User: The target is the PSMD12/CSN4-like N-terminal domain-containing protein from Rotaria magnacalcarata.

Target sequence: MENNCSILIDQTLKECDELLRDGKIHEILHRLYTIEDETRIVRDVIANGKIILSIVQYCYKAQQWNLLAKHVIRYSQMSNQSQQIEMKIVQYLKSCIEEINDVKIKIKLIEILQKTSSPSNLKVESTNICFKKK

Starting nanobody, numbered sequentially: QVQLQESGGGLVQAGGSLRLSCAASGSIDDMFMAGWYRQAPGKEREFVATILEDDSTNYADSVKGRFTISRDNAKNTVYLQMNSLKPEDTAVYYCAVFVFLNSDSPSNERYWGQGTQVTVSS

Model: All structures and binding effects discussed here are computed, not measured.

User: What does T50S do in the binder's CDR2?

Model: It is predicted to impair binding. T50 hydrogen-bonds to the target's H26, while the mutant has no reliable pose. Serine keeps the hydroxyl, so threonine's methyl may help position it.

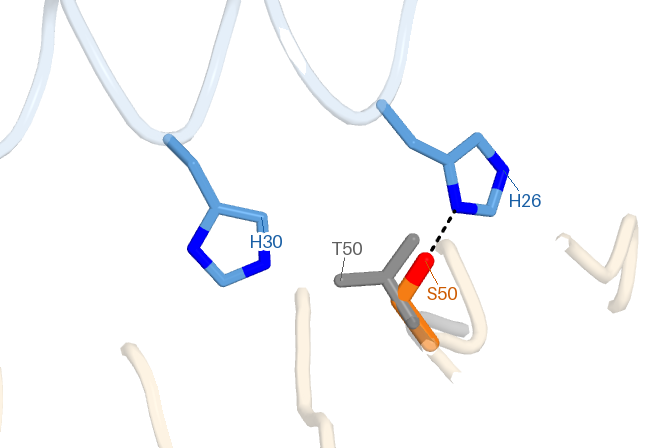
T50S near the target's H26 and H30, with the old side chain gray, the new one orange and target residues blue. Dashes in these pictures mark polar contacts in a single prediction; the description keeps to bonds found in a majority of the models.

User: And F100D, in CDR3?

Model: The predicted effect is strongly negative. F100 lies against the target's helical residues K70, H71 and R74, and no convincing complex emerges with aspartate. A negative charge might seem suited to these basic neighbors, but the ring's broad surface probably matters more.

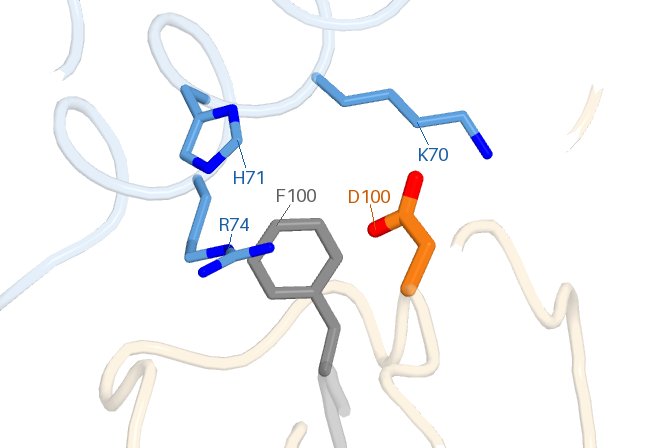
F100D with the target's K70, H71 and R74.

User: What about F100L?

Model: This mutant is predicted to bind far worse, and its placement is uncertain. Leucine is hydrophobic but smaller and not flat, which suggests that hydrophobicity alone cannot replace the ring.

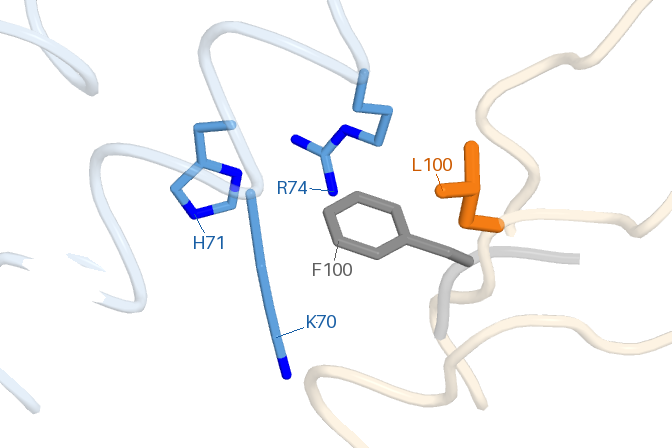
F100L beside the target's K70, H71 and R74.

User: How does L52F fare in CDR2?

Model: It is far inferior by the score. L52 nestles against the target's H26 and L29. Phenylalanine may be too bulky there, though without a trustworthy pose that is only an inference.

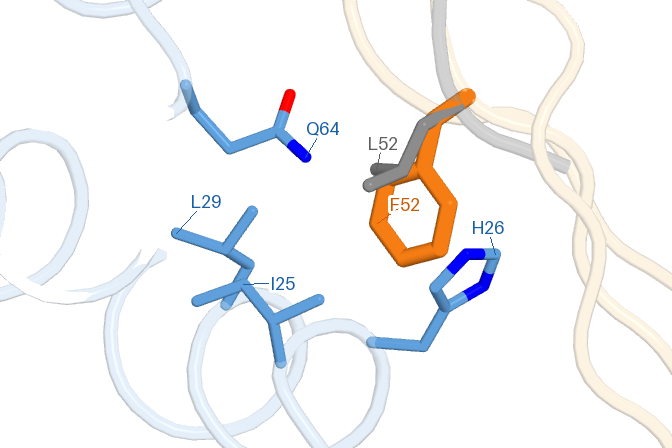
L52F laid onto the earlier pose, with the target's I25, H26, L29 and Q64.

User: What happens with N58S, also in CDR2?

Model: The mutation is predicted to improve binding, so this mutant becomes the parent sequence. Both side chains touch the target's H26, leaving no obvious local explanation. Elsewhere, the binder's L52 reaches the target's L67 and its S107 forms a backbone hydrogen bond with R40, while its D29 loses a salt bridge to R74.

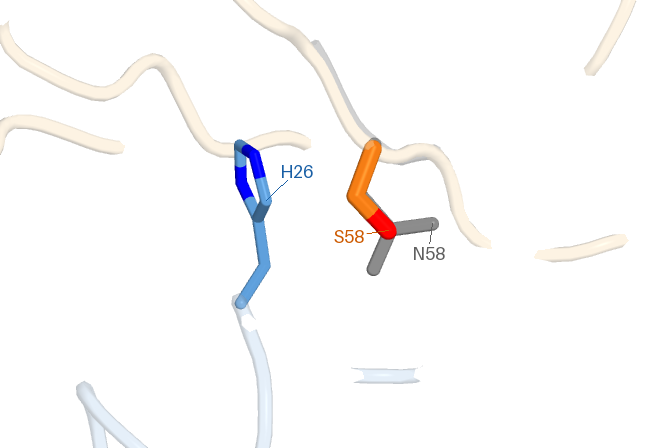
N58S next to the target's H26.

User: And R110Y in CDR3?

Model: Predicted binding is much worse. In the parent sequence, R110 rests on the target's T34 and pairs with its E38. Tyrosine cannot form that salt bridge, which may contribute, but the mutant's pose is too uncertain to tell.

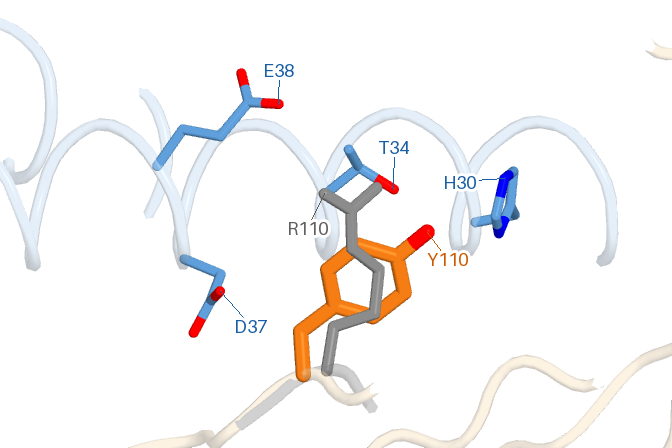
R110Y with the target's H30, T34, D37 and E38.

User: What does E53D do in CDR2?

Model: The predicted effect is negative. Like glutamate, the shorter aspartate touches the target's L67 and forms a salt bridge with K70, and it also packs against that lysine. These contacts do not explain the decline.

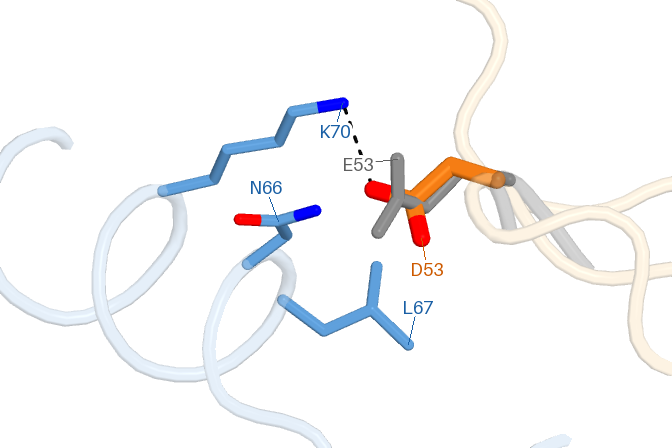
E53D near the target's N66, L67 and K70.

User: How does F100L behave with S58 in place?

Model: It is again far inferior by the score. The ring covers the target's H71 and R74 in this parent sequence, and leucine yields no dependable pose, reinforcing the case for phenylalanine.

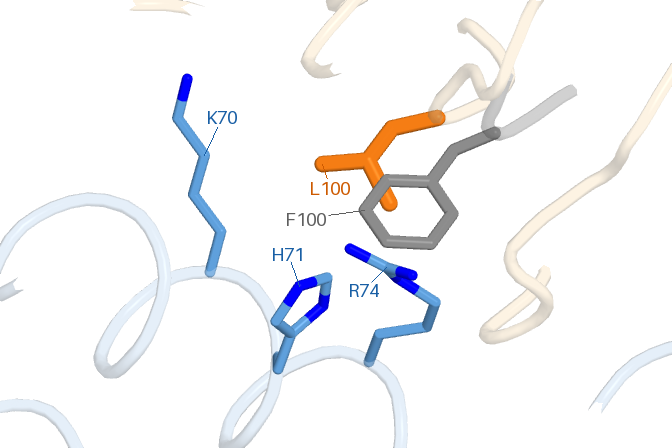
F100L with the target's K70, H71 and R74.

User: What about E109A in CDR3?

Model: It is predicted to impair binding severely. E109 sits near the target's like-charged E36, but packs against R40 and forms salt bridges with R40 and R74. Alanine retains only the backbone hydrogen bond to D37. Lost charge, lost packing or both could be responsible.

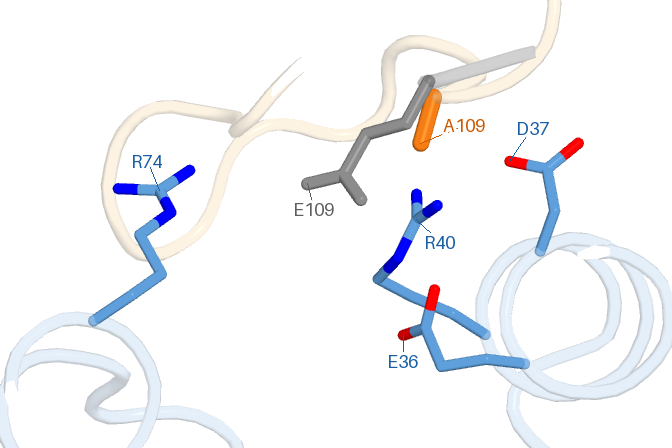
E109A among the target's E36, D37, R40 and R74.

User: What if T50D and S58Q in CDR2 are combined with N108T in CDR3?

Model: The mutant is predicted to bind far worse, and the pose shifts. D50 touches the target's H26 without threonine's hydrogen bond. Q58 still meets H26, and adds contact with K24 and a hydrogen bond to the G23 backbone. T108 trades packing on the target's I41 for hydrogen bonds with E36 and R40. The new bonds evidently do not compensate, and no single mutation can be blamed.

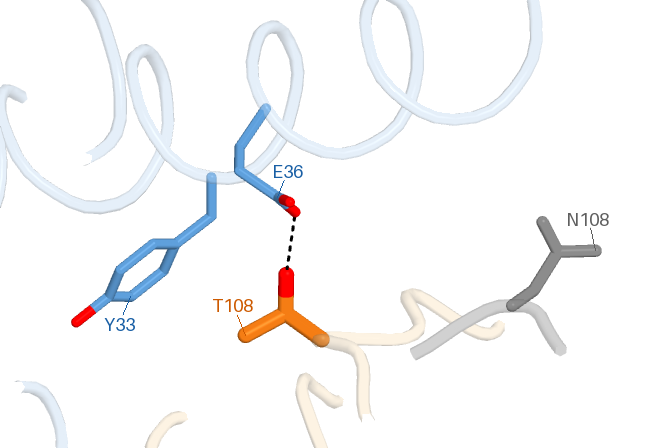
N108T with the target's Y33 and E36, the old binder laid onto the new pose.

User: And T50A alone?

Model: It is inferior by the score. Alanine touches the target's H26 but cannot hydrogen-bond through its side chain. The binder shifts, and its M33, L52 and E53 lose contact with the target's Y33, L29 and L67, respectively. Since serine also falls short, both threonine's hydroxyl and its methyl probably count.

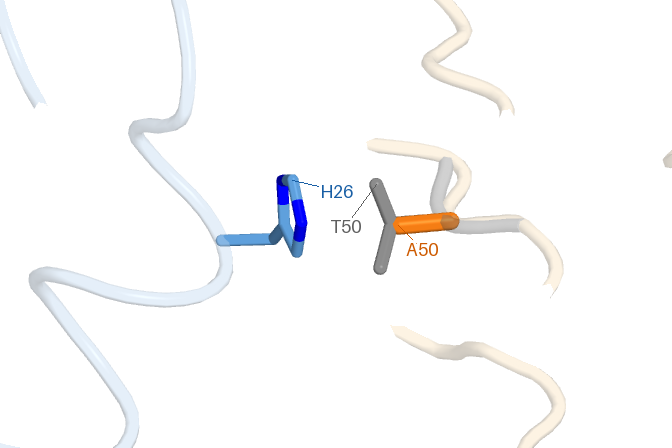
T50A beside the target's H26, the old binder laid onto the new pose.

User: What does E109Q do?

Model: The predicted effect is about neutral, and the parent sequence keeps E109. Glutamine gives up the salt bridges but preserves the packing on the target's R40 and the backbone bond to D37. Set against alanine, this suggests that side-chain length matters more than charge, perhaps because removing the charge also relieves repulsion from E36.

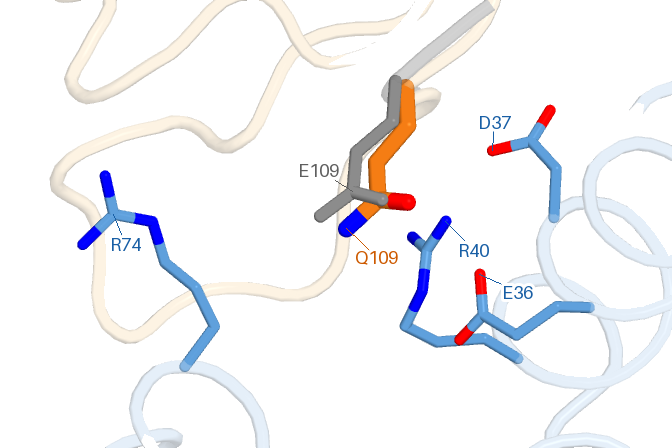
E109Q among the target's E36, D37, R40 and R74.

User: How about F32N in CDR1?

Model: This mutant is predicted to bind better and becomes the parent sequence. F32 touches the target's Y33 and H71, whereas asparagine keeps only Y33. Nearby, the binder's D29 and D30 gain salt bridges with the target's R74, so the smaller residue may let CDR1 settle differently.

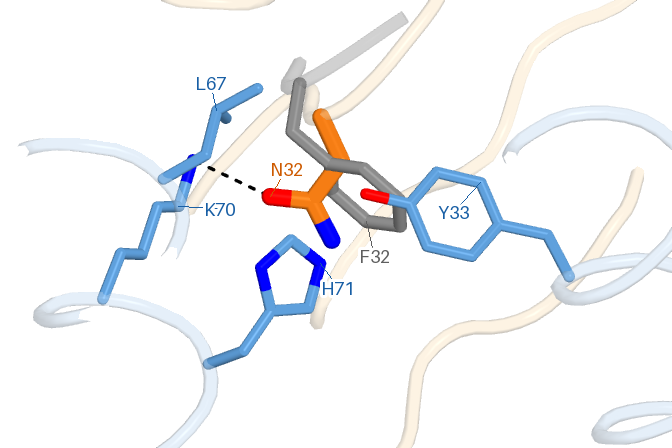
F32N with the target's Y33, L67, K70 and H71.

User: What happens with E53D, R110Y and the CDR3 mutation F98H together?

Model: The combination is superior by the score and is carried forward as the parent sequence. D53 keeps contact with the target's L67 and forms a salt bridge to K70, which E53 lacks in the F32N background. H98 retains the target's Y33 but releases H30 and T34. Y110 gives up the E38 salt bridge, packs against H30 and Y33, and hydrogen-bonds to H30 and, through a backbone bond, to D37. CDR1's salt bridges to R74 disappear.

E53D and R110Y are each unfavorable alone in an earlier parent sequence, so context matters. Perhaps the smaller H98 makes room for tyrosine, but no mutant isolates that effect.

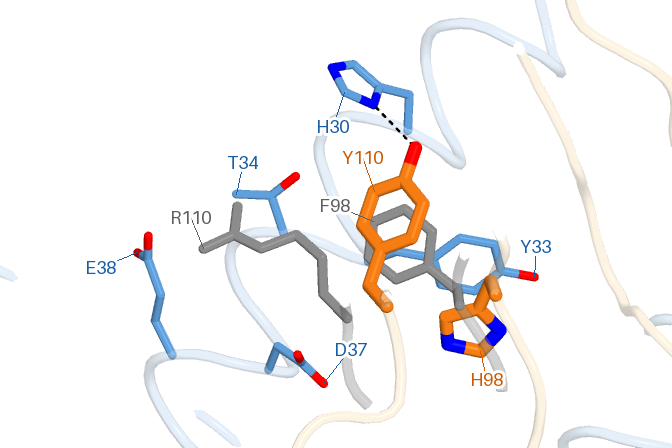
R110Y and F98H with the target's H30, Y33, T34, D37 and E38.

User: And T57S in CDR2 with H98Y and F100H?

Model: The predicted effect is strongly negative. Binder position 57 only grazes the target's H26 either way. Y98 stays on the target's Y33 and adds a hydrogen bond to E36, while H100 keeps R74 but loses K70 and H71. Given the other substitutions at 100, F100H is a plausible cause, though the mutations cannot be separated.

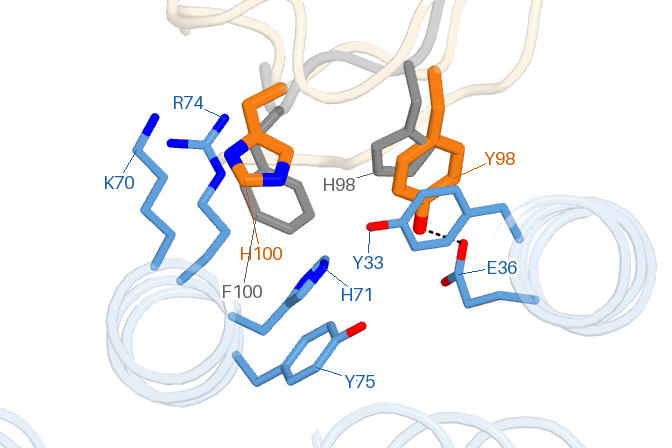
F100H and H98Y with the target's Y33, E36, K70, H71, R74 and Y75.

User: What does D30Y do in CDR1?

Model: Predicted binding is essentially unchanged, so the parent sequence keeps D30. Tyrosine still lies against the target's K70 but cannot form aspartate's salt bridge. The binder's N32 and D53 also lose their polar bonds to K70, while N32 gains contact with H71, so new packing may offset those losses.

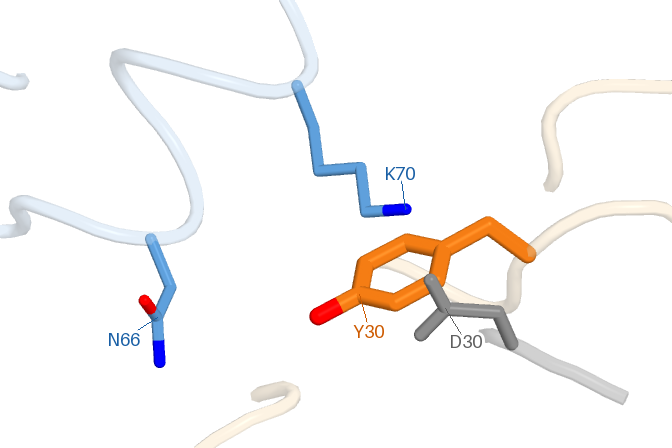
D30Y near the target's N66 and K70.

User: Which design is best overall?

Model: The one carrying F32N, E53D, N58S, F98H and R110Y. It is predicted to bind far better than the start, with a confidently modelled interface.

Final sequence: QVQLQESGGGLVQAGGSLRLSCAASGSIDDMNMAGWYRQAPGKEREFVATILDDDSTSYADSVKGRFTISRDNAKNTVYLQMNSLKPEDTAVYYCAVHVFLNSDSPSNEYYWGQGTQVTVSS

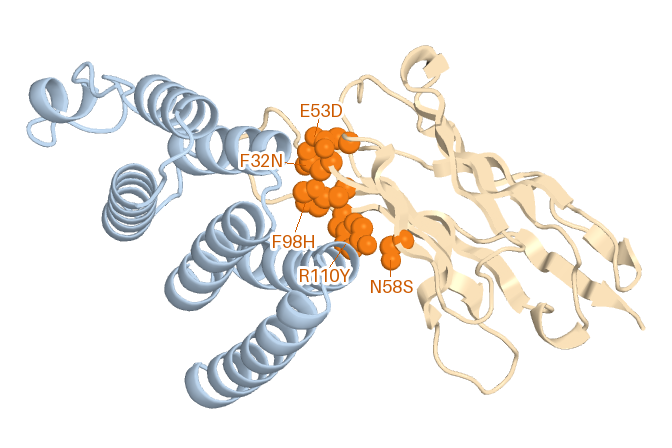
The final complex, with the target pale blue, the binder pale orange and side chains that differ from the start as orange spheres.

User: What does this target want from a binder?

Model: The predictions favor close packing on its helices. Around the target's H26 and L29, they favor threonine at binder position 50 for a hydrogen bond, leucine at 52 and a small serine at 58. Against the target's K70, H71 and R74, they favor phenylalanine at 100, with a smaller, polar asparagine nearby at 32. The target's R40 suits a long side chain at 109, either glutamate or glutamine. Its H30 and Y33 suit tyrosine at 110, so far only alongside binder N32, D53 and H98.

They argue against replacing F100 or T50, enlarging L52 to phenylalanine, trimming E109 to alanine, or introducing D53 or Y110 alone. Salt bridges from positions 30 and 109 appear negotiable, provided the packing remains.